Biochemist: The target is a putative amidase domain-containing protein from Bacillota, possibly just one domain of it: MLKETGYRRKDALLYAKQWALSRNPRYLDFENMGGDCTNFASQCIYAGSGVMNYTPTTGWYYNSGWDRTPSWTGVEYLYKFLVGNRSVGPYAVETEEAGAQPGDIVQLGNADGFYHSPVIVYVSPGHIFVAAHTYDAYMRPLDSYIYEKARFLHIQGVRSW

The starting design is a 90-residue minibinder: MSEEELEKLDPDKMFKEFEEYLKVKYGKERIESMSDEELLKAAAQFVRFMFMPFADDPGNSTYARLARNDAARTRYAEYLARYWKERRRR

Modelled complex:
Amino acid sequence: MLKETGYRRKDALLYAKQWALSRNPRYLDFENMGGDCTNFASQCIYAGSGVMNYTPTTGWYYNSGWDRTPSWTGVEYLYKFLVGNRSVGPYAVETEEAGAQPGDIVQLGNADGFYHSPVIVYVSPGHIFVAAHTYDAYMRPLDSYIYEKARFLHIQGVRSW
Amino acid sequence: MSEEELEKLDPDKMFKEFEEYLKVKYGKERIESMSDEELLKAAAQFVRFMFMPFADDPGNSTYARLARNDAARTRYAEYLARYWKERRRR
């Protein structure tokens, strides 16, 4: 039976602080392959979740650069996984900006689609600060990015066996 | 793909990932006897696995091209297989 566990936001934030300006050698660095932003976001979420979803193709896992699901490194794939996941691993709902909390993900887009997945690390009234790879940032104001649209993924919890 | 684009993909890291892929998929002994055709097919599949997750990248990046375009993947697989053979001879 699947059990609900909490998303450990403090663990996700500690991971983001540790690795926002560097690279964890357990993971391939995708900066020169299309960007490392979603890979970093997945690592932060994993630090707060403790479990991956090993469903081939449609899950959310990372074993190596050539053995991972699209959702681990792809902006749109991560969105679809998180909002659609009814099985093992983290899951999310899309919220308004006001519903976003530290440890959540904001995705940024333009007319062509969504292209960036910063991790929210601090929230105050009217201000959101993020950590991201490509370009590496820690505590960067969200409003310092140039983007046409944003969506906020509020991680509601984690499921495990 | 130009040689400049290929060099930006961190070829040392990519060759190490490809070598590990070959070991897992074929085993150390079998790698020693792979034909050029077998190696190229393996490289093509490896490149697909590495870059497919970028298929929905909205831009026209090198990585999205590799995810969507058979000719681009073939050129990169040829590069990777050639460099694998050259590094093995050292």
């Amino acid at each position: 039976m699947l059990k609900e566990t909490g998303y450990r936001r403090k663990d996700a934030l500690l991971y983001a602080k540790q690795w926002a300006l560097s690279r964890n050698p357990r993971y391939l660095d995708f900066e020169n392959m299309g960007g490392d932003c979603t890979n970093f976001a997945s690592q932060c979420i994993y630090a707060g979740s403790g479990v991956m979803n090993y469903t081939p193709t449609t899950g959310w896992y990372y074993n190596s650069g050539w053995d991972r699901t699209p959702s681990w490194t792809g902006v749109e794939y991560l969105y679809k996984f998180l909002v659609g996941n009814r099985s093992v691993g983290p899951y999310a709902v899309e919220t308004e900006e006001a519903g976003a909390q530290p440890g959540d993900i904001v995705q940024l887009g333009n007319a062509d689609g969504f292209y960036h997945s910063p991790v929210i690390v601090y929230v105050s009234p009217g201000h959101i600060f993020v950590a991201a790879h490509t370009y590496d940032a820690y505590m960067r104001p969200l409003d310092s990015y140039i983007y046409e649209k944003a969506r906020f993924l509020h991680i509601q919890g984690v499921r495990s066996w | 793909m130009s040689e400049e684009e290929l060099e930006k993909l961190d070829p040392d890291k990519m060759f190490k990932e490809f070598e590990e892929y070959l070991k897992v998929k074929y085993g150390k002994e079998r790698i020693e006897s792979m034909s050029d055709e077998e190696l190229l097919k393996a490289a093509a599949q490896f490149v697909r696995f590495m870059f497919m997750p970028f298929a929905d990248d909205p831009g026209n990046s090198t990585y999205a091209r590799l995810a969507r375009n058979d000719a681009a993947r073939t050129r990169y697989a040829e590069y990777l297989a050639r460099y694998w053979k050259e590094r093995r001879r050292r």

How does it sit?

Structural biologist: The structures and binding outcomes here all come from computation, with nothing measured at the bench. The binder's Tyr21 and Val24 in helix 2, with Phe46, Phe49 and Met50 in helix 4, gather around the target's Trp66. Its Leu9, Met14, Phe51 and Phe54 meet the target's Met33. The loop after helix 4 runs past the target's Pro70 and Tyr77 toward Tyr115.

Biochemist: In that binder loop, Asp57 only grazes the target's Gly34. Does Asp57Asn weaken or strengthen the association?

Structural biologist: It strengthens it greatly in the prediction, and this design becomes the running best. Asn57 hydrogen-bonds to the Gly34 backbone, and the binder's Lys13 gains a bond to the backbone of target Asp29. A neutral amide can donate a hydrogen bond where a carboxylate cannot, which probably suits this spot.

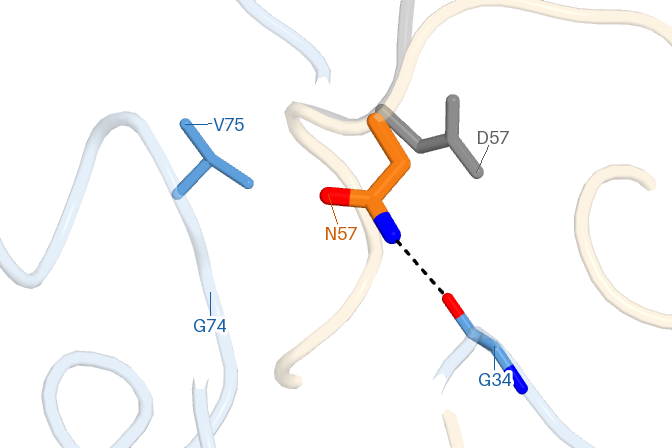
Asp57Asn near target Gly34, Gly74 and Val75, with the old side chain gray, the new one orange and target residues blue. In every panel, a dashed line is a polar contact in that particular model; some don't hold up in repeat predictions, and the text doesn't count them.

Biochemist: Nearby, Phe54 packs against the target's Phe30, Gly34 and Thr73, while Asp56 touches its Glu76 and Tyr77 and forms a salt bridge with Lys80. How does Phe54Gly with Asp56Tyr look for binding?

Structural biologist: Unremarkable: predicted binding is about unchanged, so the running best stays. The pose shifts, and Tyr56 lies against the target's Phe30 and Met33 and hydrogen-bonds to Arg68. The new ring may make up for the lost one.

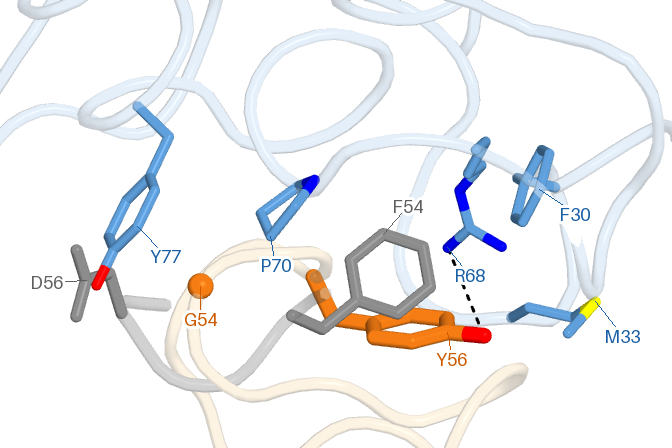
Phe54Gly and Asp56Tyr near target Phe30, Met33 and Arg68, with the old binder laid onto the new pose.

Biochemist: Leu9, in the binder's first helix, brushes the target's Asn32. Is Leu9Lys likely to hurt the interaction?

Structural biologist: Yes, it is predicted to hurt badly, and no reliable pose emerges. So light a contact doesn't explain that, though a charge may be unwelcome near the binder's hydrophobic cluster.

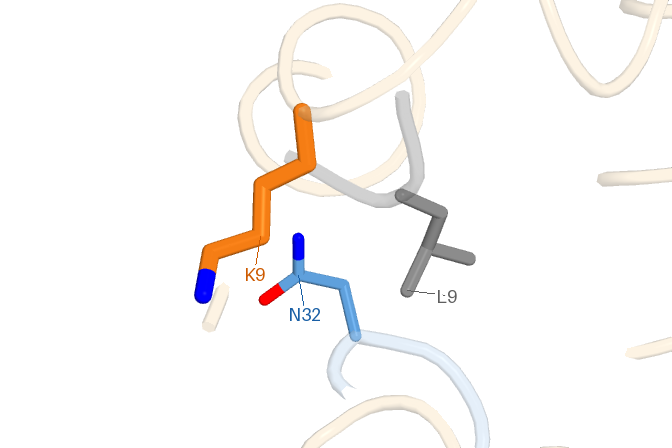
Leu9Lys beside target Asn32.

Biochemist: Lys13 in helix 2 rests on the target's Leu28 and bonds to its Asp29 backbone, and Phe54 still meets Phe30, Gly34 and Thr73. Could Lys13Phe with Phe54Gln boost predicted binding?

Structural biologist: No, the pair is predicted to reduce binding sharply, leaving the binder without a dependable placement. Losing the lysine's hydrogen bond or the ring's packing could matter, but their effects can't be separated.

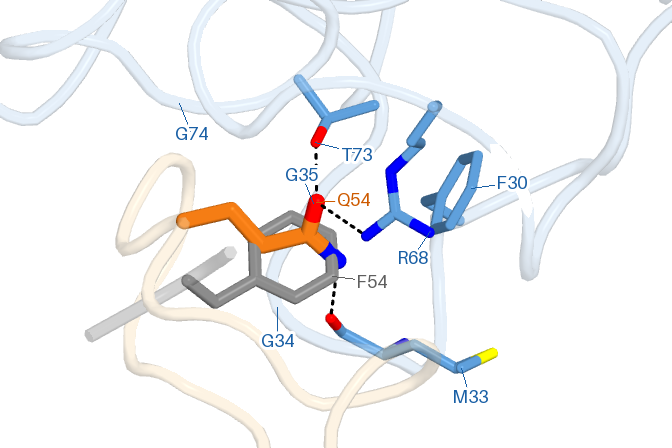
Phe54Gln with target Phe30, Met33, Gly34 and Thr73.

Biochemist: Lys8 in helix 1 has no steady target contact, while Tyr63 in helix 5 covers the target's Asn32, Met33 and Gly34. Does Lys8Gln with Tyr63Ala weaken or strengthen the association?

Structural biologist: The pair is predicted to strengthen it, giving a new running best. Gln8 just reaches Asn32, Ala63 skims Met33 and Gly34, and the binder's Met50 leaves Met33. Removing bulk might let the loop settle, but the contacts don't account for the gain, and neither substitution can claim it alone.

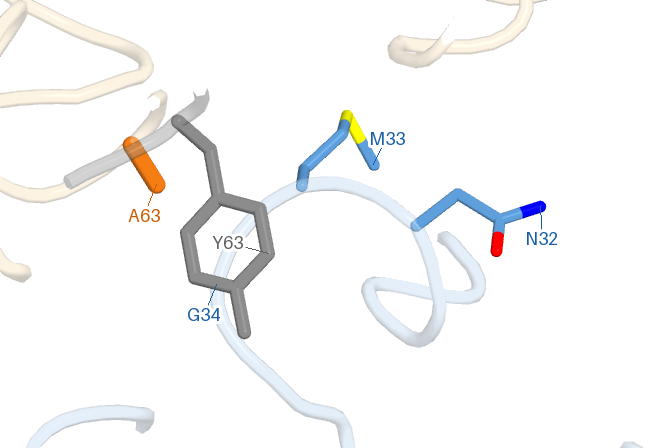
Tyr63Ala beside target Asn32, Met33 and Gly34.

Biochemist: Glu17 in helix 2 leans on the target's Leu28. How does Glu17Arg look?

Structural biologist: Very poor; predicted binding deteriorates steeply, with no trustworthy pose, so the running best stays. The longer, oppositely charged side chain may crowd this spot or repel the binder's own Lys13.

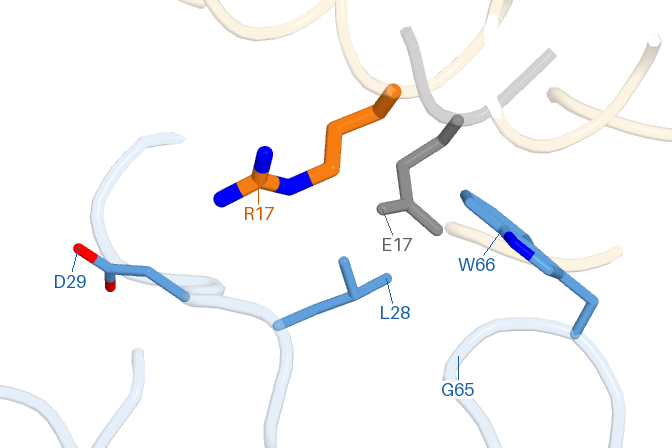
Glu17Arg near target Leu28, Asp29, Gly65 and Trp66.

Biochemist: Leu9 now lightly touches the target's Asn32 and Met33, and Phe46 in helix 4 sits against its Trp66. Would Leu9Met with Phe46Leu hurt?

Structural biologist: Yes, it is expected to, and the pair isn't kept. Met9 packs against Met33, and Leu46 still reaches Trp66. Leucine may be a poorer partner for the indole than an aromatic ring, though either substitution could be responsible.

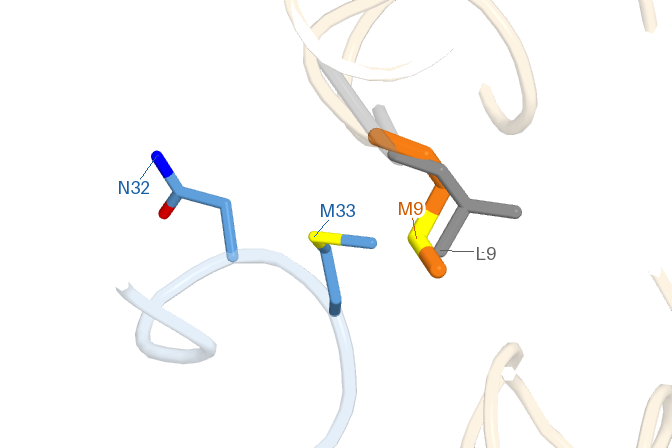
Leu9Met with target Asn32 and Met33.

Biochemist: Phe49, a turn along helix 4, also contacts the target's Trp66. Could Phe49Arg improve predicted affinity?

Structural biologist: No, computed binding stays about level, and Phe49 remains. Arg49 still lies against Trp66 and adds a hydrogen bond to its backbone. Arginine's long stem and flat guanidinium can plausibly stand in for a ring here.

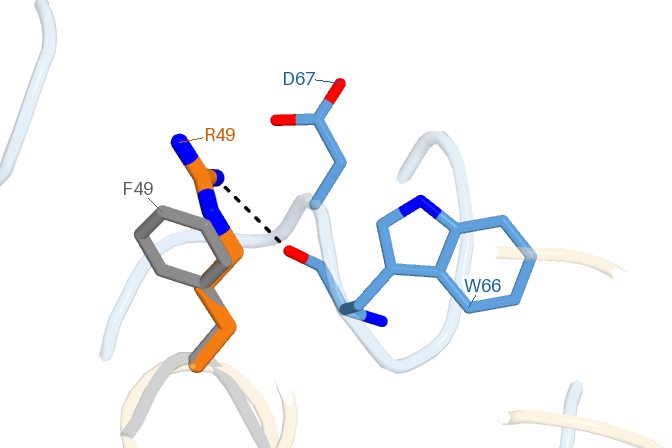
Phe49Arg beside target Trp66 and Asp67.

Biochemist: Gly59, in the binder's loop, makes no lasting contact with the target. Does Gly59Ala weaken or strengthen the association?

Structural biologist: It weakens it in the model, so glycine stays. Ala59 makes no steady contact either, while the binder's Ala63 now packs against target Met33. The contacts offer no explanation; perhaps the loop needs backbone angles that glycine adopts more easily.

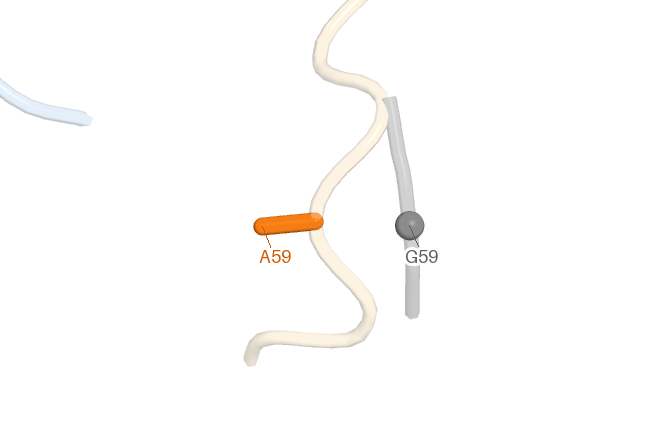
Gly59Ala, with no target residue close enough to be drawn.

Biochemist: Met50 in helix 4 lies against the target's Leu28, Gly65 and Trp66, with a backbone hydrogen bond to Arg68. How does Met50Thr look?

Structural biologist: Poor; computed binding falls a long way, and it is discarded. Thr50 keeps the backbone bond but none of the packing. Despite a few new contacts elsewhere, the binder's Lys13 and Asn57 both lose their hydrogen bonds to the target. Short, branched threonine probably can't fill the space that methionine does.

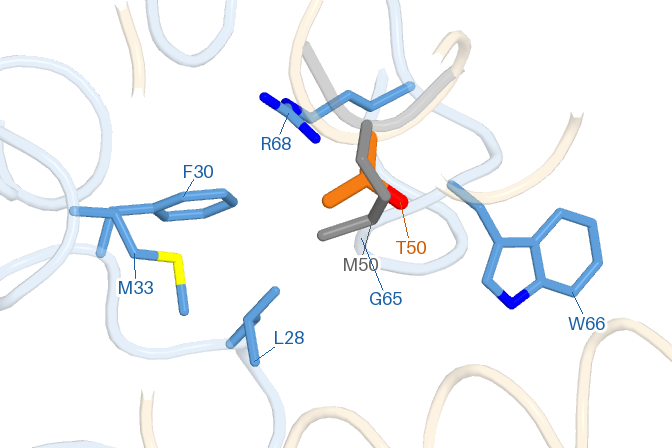
Met50Thr among target Leu28, Gly65, Trp66 and Arg68.

Biochemist: Back to Phe49, against the target's Trp66. Is Phe49Tyr likely to hurt?

Structural biologist: No, the predicted interaction stays about the same, as does the running best. Tyr49 keeps the Trp66 contact, and its hydroxyl finds no target partner. With arginine also tolerated, this position seems accommodating.

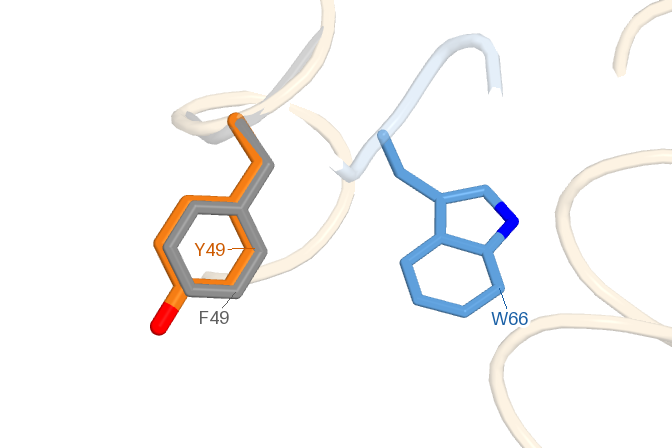
Phe49Tyr against target Trp66.

Biochemist: At the start of the binder's loop, Met52 has no steady contact, and Pro53 rests on the target's Arg68 and Pro70. Could Met52Thr with Pro53Ser boost predicted binding?

Structural biologist: Yes, it does in the model, and this design is now the running best. Thr52 packs against Pro70. Ser53 touches the target's Pro70 and Thr73 and hydrogen-bonds to Arg68 and Thr73. A small hydroxyl side chain seems suited to those polar neighbors, though the gain belongs to the pair.

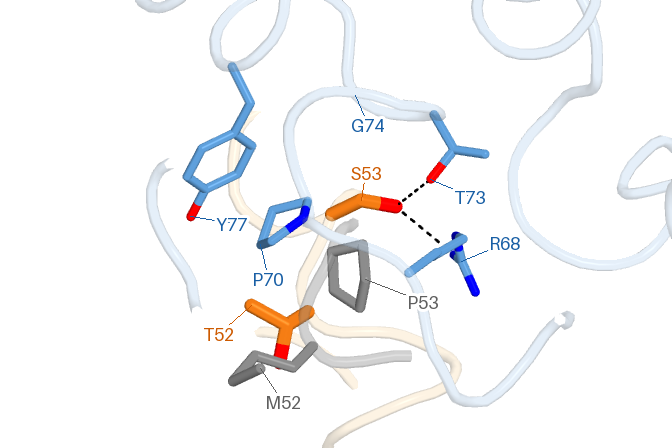
Met52Thr and Pro53Ser near target Arg68, Pro70 and Thr73.

Biochemist: Further along, Pro58 nestles against the target's Asp112, Phe114 and Tyr115. Does Pro58Val weaken or strengthen the association?

Structural biologist: The prediction is that it weakens it, so proline stays. Val58 trades Phe114 for Gly113, and the binder's Thr52 loses target Pro70. Proline's ring probably both fits the aromatic patch and holds the loop in shape.

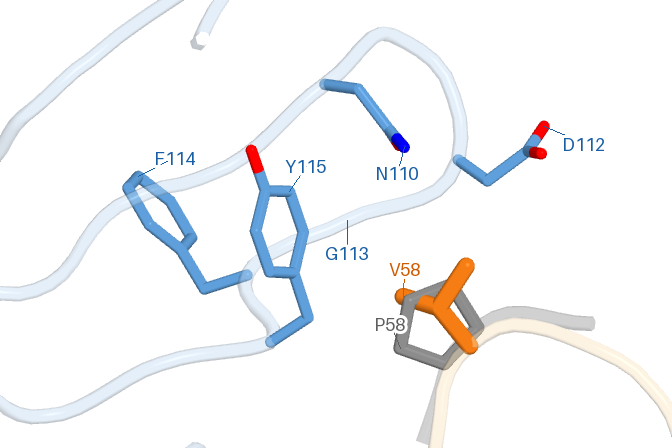
Pro58Val beside target Asp112, Gly113, Phe114 and Tyr115.

Biochemist: Tyr21 in helix 2 is another partner of the target's Trp66. How does Tyr21Phe look?

Structural biologist: Unremarkable, with modelled binding essentially unchanged, and it isn't adopted. Phe21 makes the same contact, suggesting that the hydroxyl is dispensable.

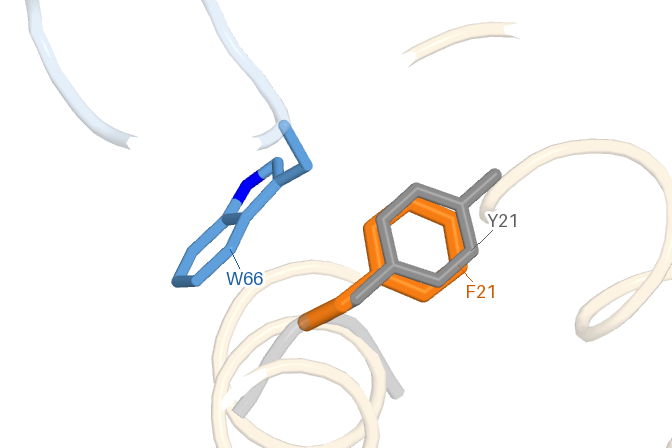
Tyr21Phe against target Trp66.

Biochemist: Lys13 still touches the target's Leu28 and bonds to its Asp29 backbone, while Asp56 touches Glu76 and pairs with Lys80. Would Lys13Val with Asp56Phe hurt?

Structural biologist: No, the predicted interaction is much the same, and the running best stands. Val13 only skims the target's Leu28 and Met33, while Phe56 lies against its Glu76 and Tyr77. The binder's Leu9 and Ala63 pick up Met33, and Ser53 bonds to the Pro70 backbone. These gains may offset the lost hydrogen bond and salt bridge.

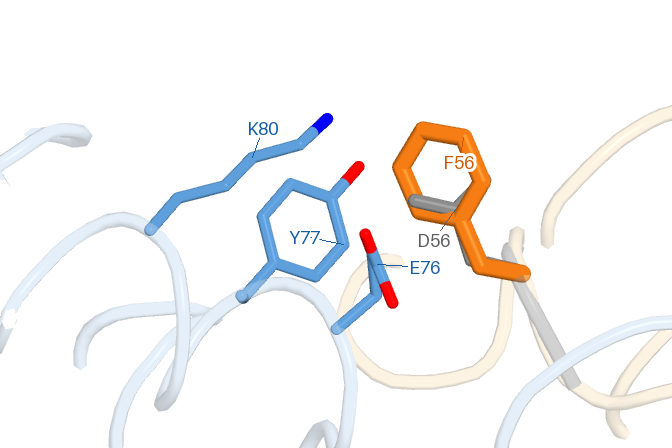
Asp56Phe beside target Glu76, Tyr77 and Lys80.

Biochemist: Returning to Tyr21 and its contact with the target's Trp66, could Tyr21Arg boost predicted affinity?

Structural biologist: No, it is expected to reduce binding, and tyrosine stays. Arg21 packs against Trp66 and bonds to its backbone, and the binder's Glu17 joins in, but Phe49 loses its hold on that tryptophan. Unlike position 49, this one seems to need an aromatic ring.

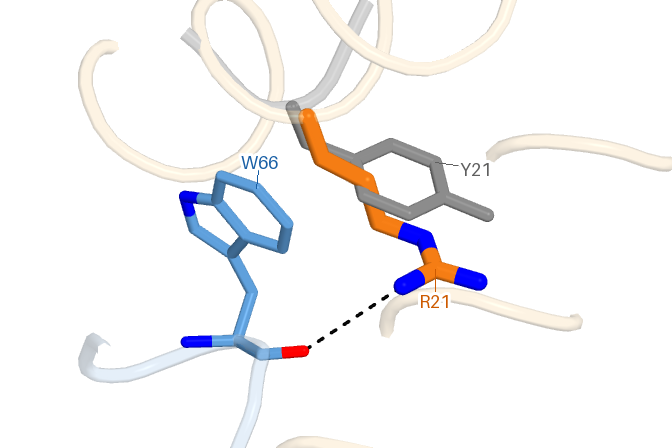
Tyr21Arg beside target Trp66.

Biochemist: Phe46 contacts the target's Trp66, and Ala63 lightly touches its Met33 and Gly34. Does Phe46Val with Ala63Tyr weaken or strengthen the association?

Structural biologist: It weakens it severely in the prediction, with no convincing pose, and is set aside. Valine may leave a gap beside Trp66, and the restored tyrosine may crowd the target. Both ideas fit the earlier designs, but neither is isolated.

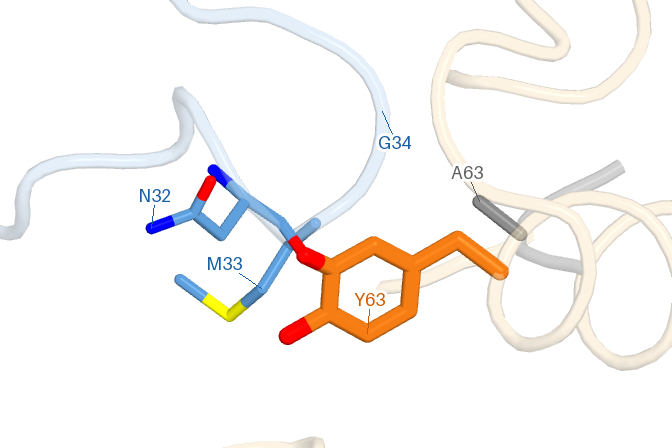
Ala63Tyr near target Asn32, Met33 and Gly34.

Biochemist: Asp10, in a binder loop, grazes the target's Asn32, and Tyr21 lies against its Trp66. How does Asp10Asn with Tyr21Asp look?

Structural biologist: Very poor; predicted binding drops heavily. Asn10 still only grazes Asn32. Asp21 touches and hydrogen-bonds to Trp66, and the binder's Glu17 and Glu20 meet the tryptophan as Val24 loses it. Acidic groups in place of hydrophobic cover are a plausible cause, consistent with the other substitutions at position 21, though Asp10Asn may contribute.

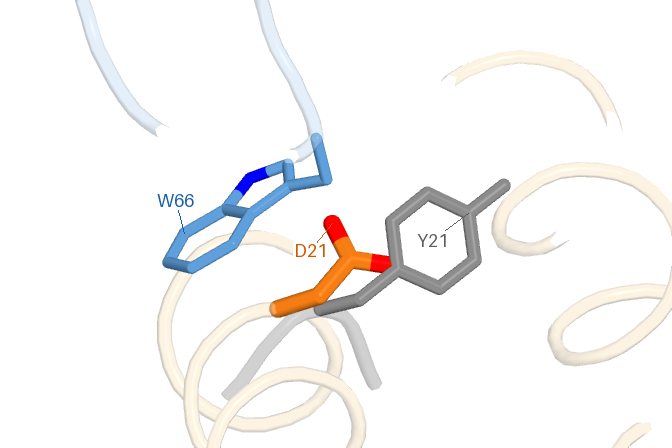
Tyr21Asp beside target Trp66.

Biochemist: Which design is best overall?

Structural biologist: The one carrying Lys8Gln, Met52Thr, Pro53Ser, Asp57Asn and Tyr63Ala. It is predicted to bind far better than the start, and its interface is modelled with confidence: MSEEELEQLDPDKMFKEFEEYLKVKYGKERIESMSDEELLKAAAQFVRFMFTSFADNPGNSTAARLARNDAARTRYAEYLARYWKERRRR

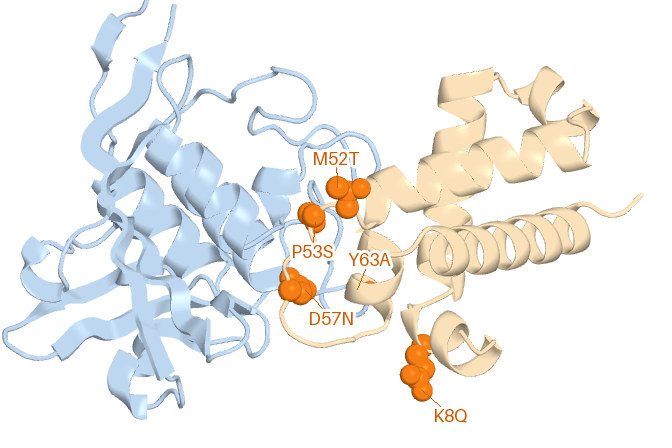
The whole final complex, with the target pale blue, the binder pale orange and side chains that differ from the start as orange spheres.

Biochemist: So what does this target want from a binder?

Structural biologist: The predictions favor hydrophobic cover for the target's Trp66: an aromatic ring at binder position 21, a long nonpolar side chain like Met50, and probably Phe46, supported by Val24. Position 49 accepts phenylalanine, tyrosine or arginine. The target's Met33 is met by the binder's Met14, Phe51 and Phe54.

In the binder's loop, they favor Asn57 bonding to the target's Gly34 backbone, Thr52 and Ser53 together by its Arg68, Pro70 and Thr73, Pro58 against its Phe114 and Tyr115, and glycine at 59. Alanine at 63 is favored in company with Gln8. The Asp56 salt bridge appears replaceable, at least alongside a second substitution.

They argue against positive charge at binder positions 9 and 17, charged replacements at 21, threonine at 50 and a return to aspartate at 57. Around Trp66, an added hydrogen bond never brings a predicted gain, so keeping the packing appears to matter more.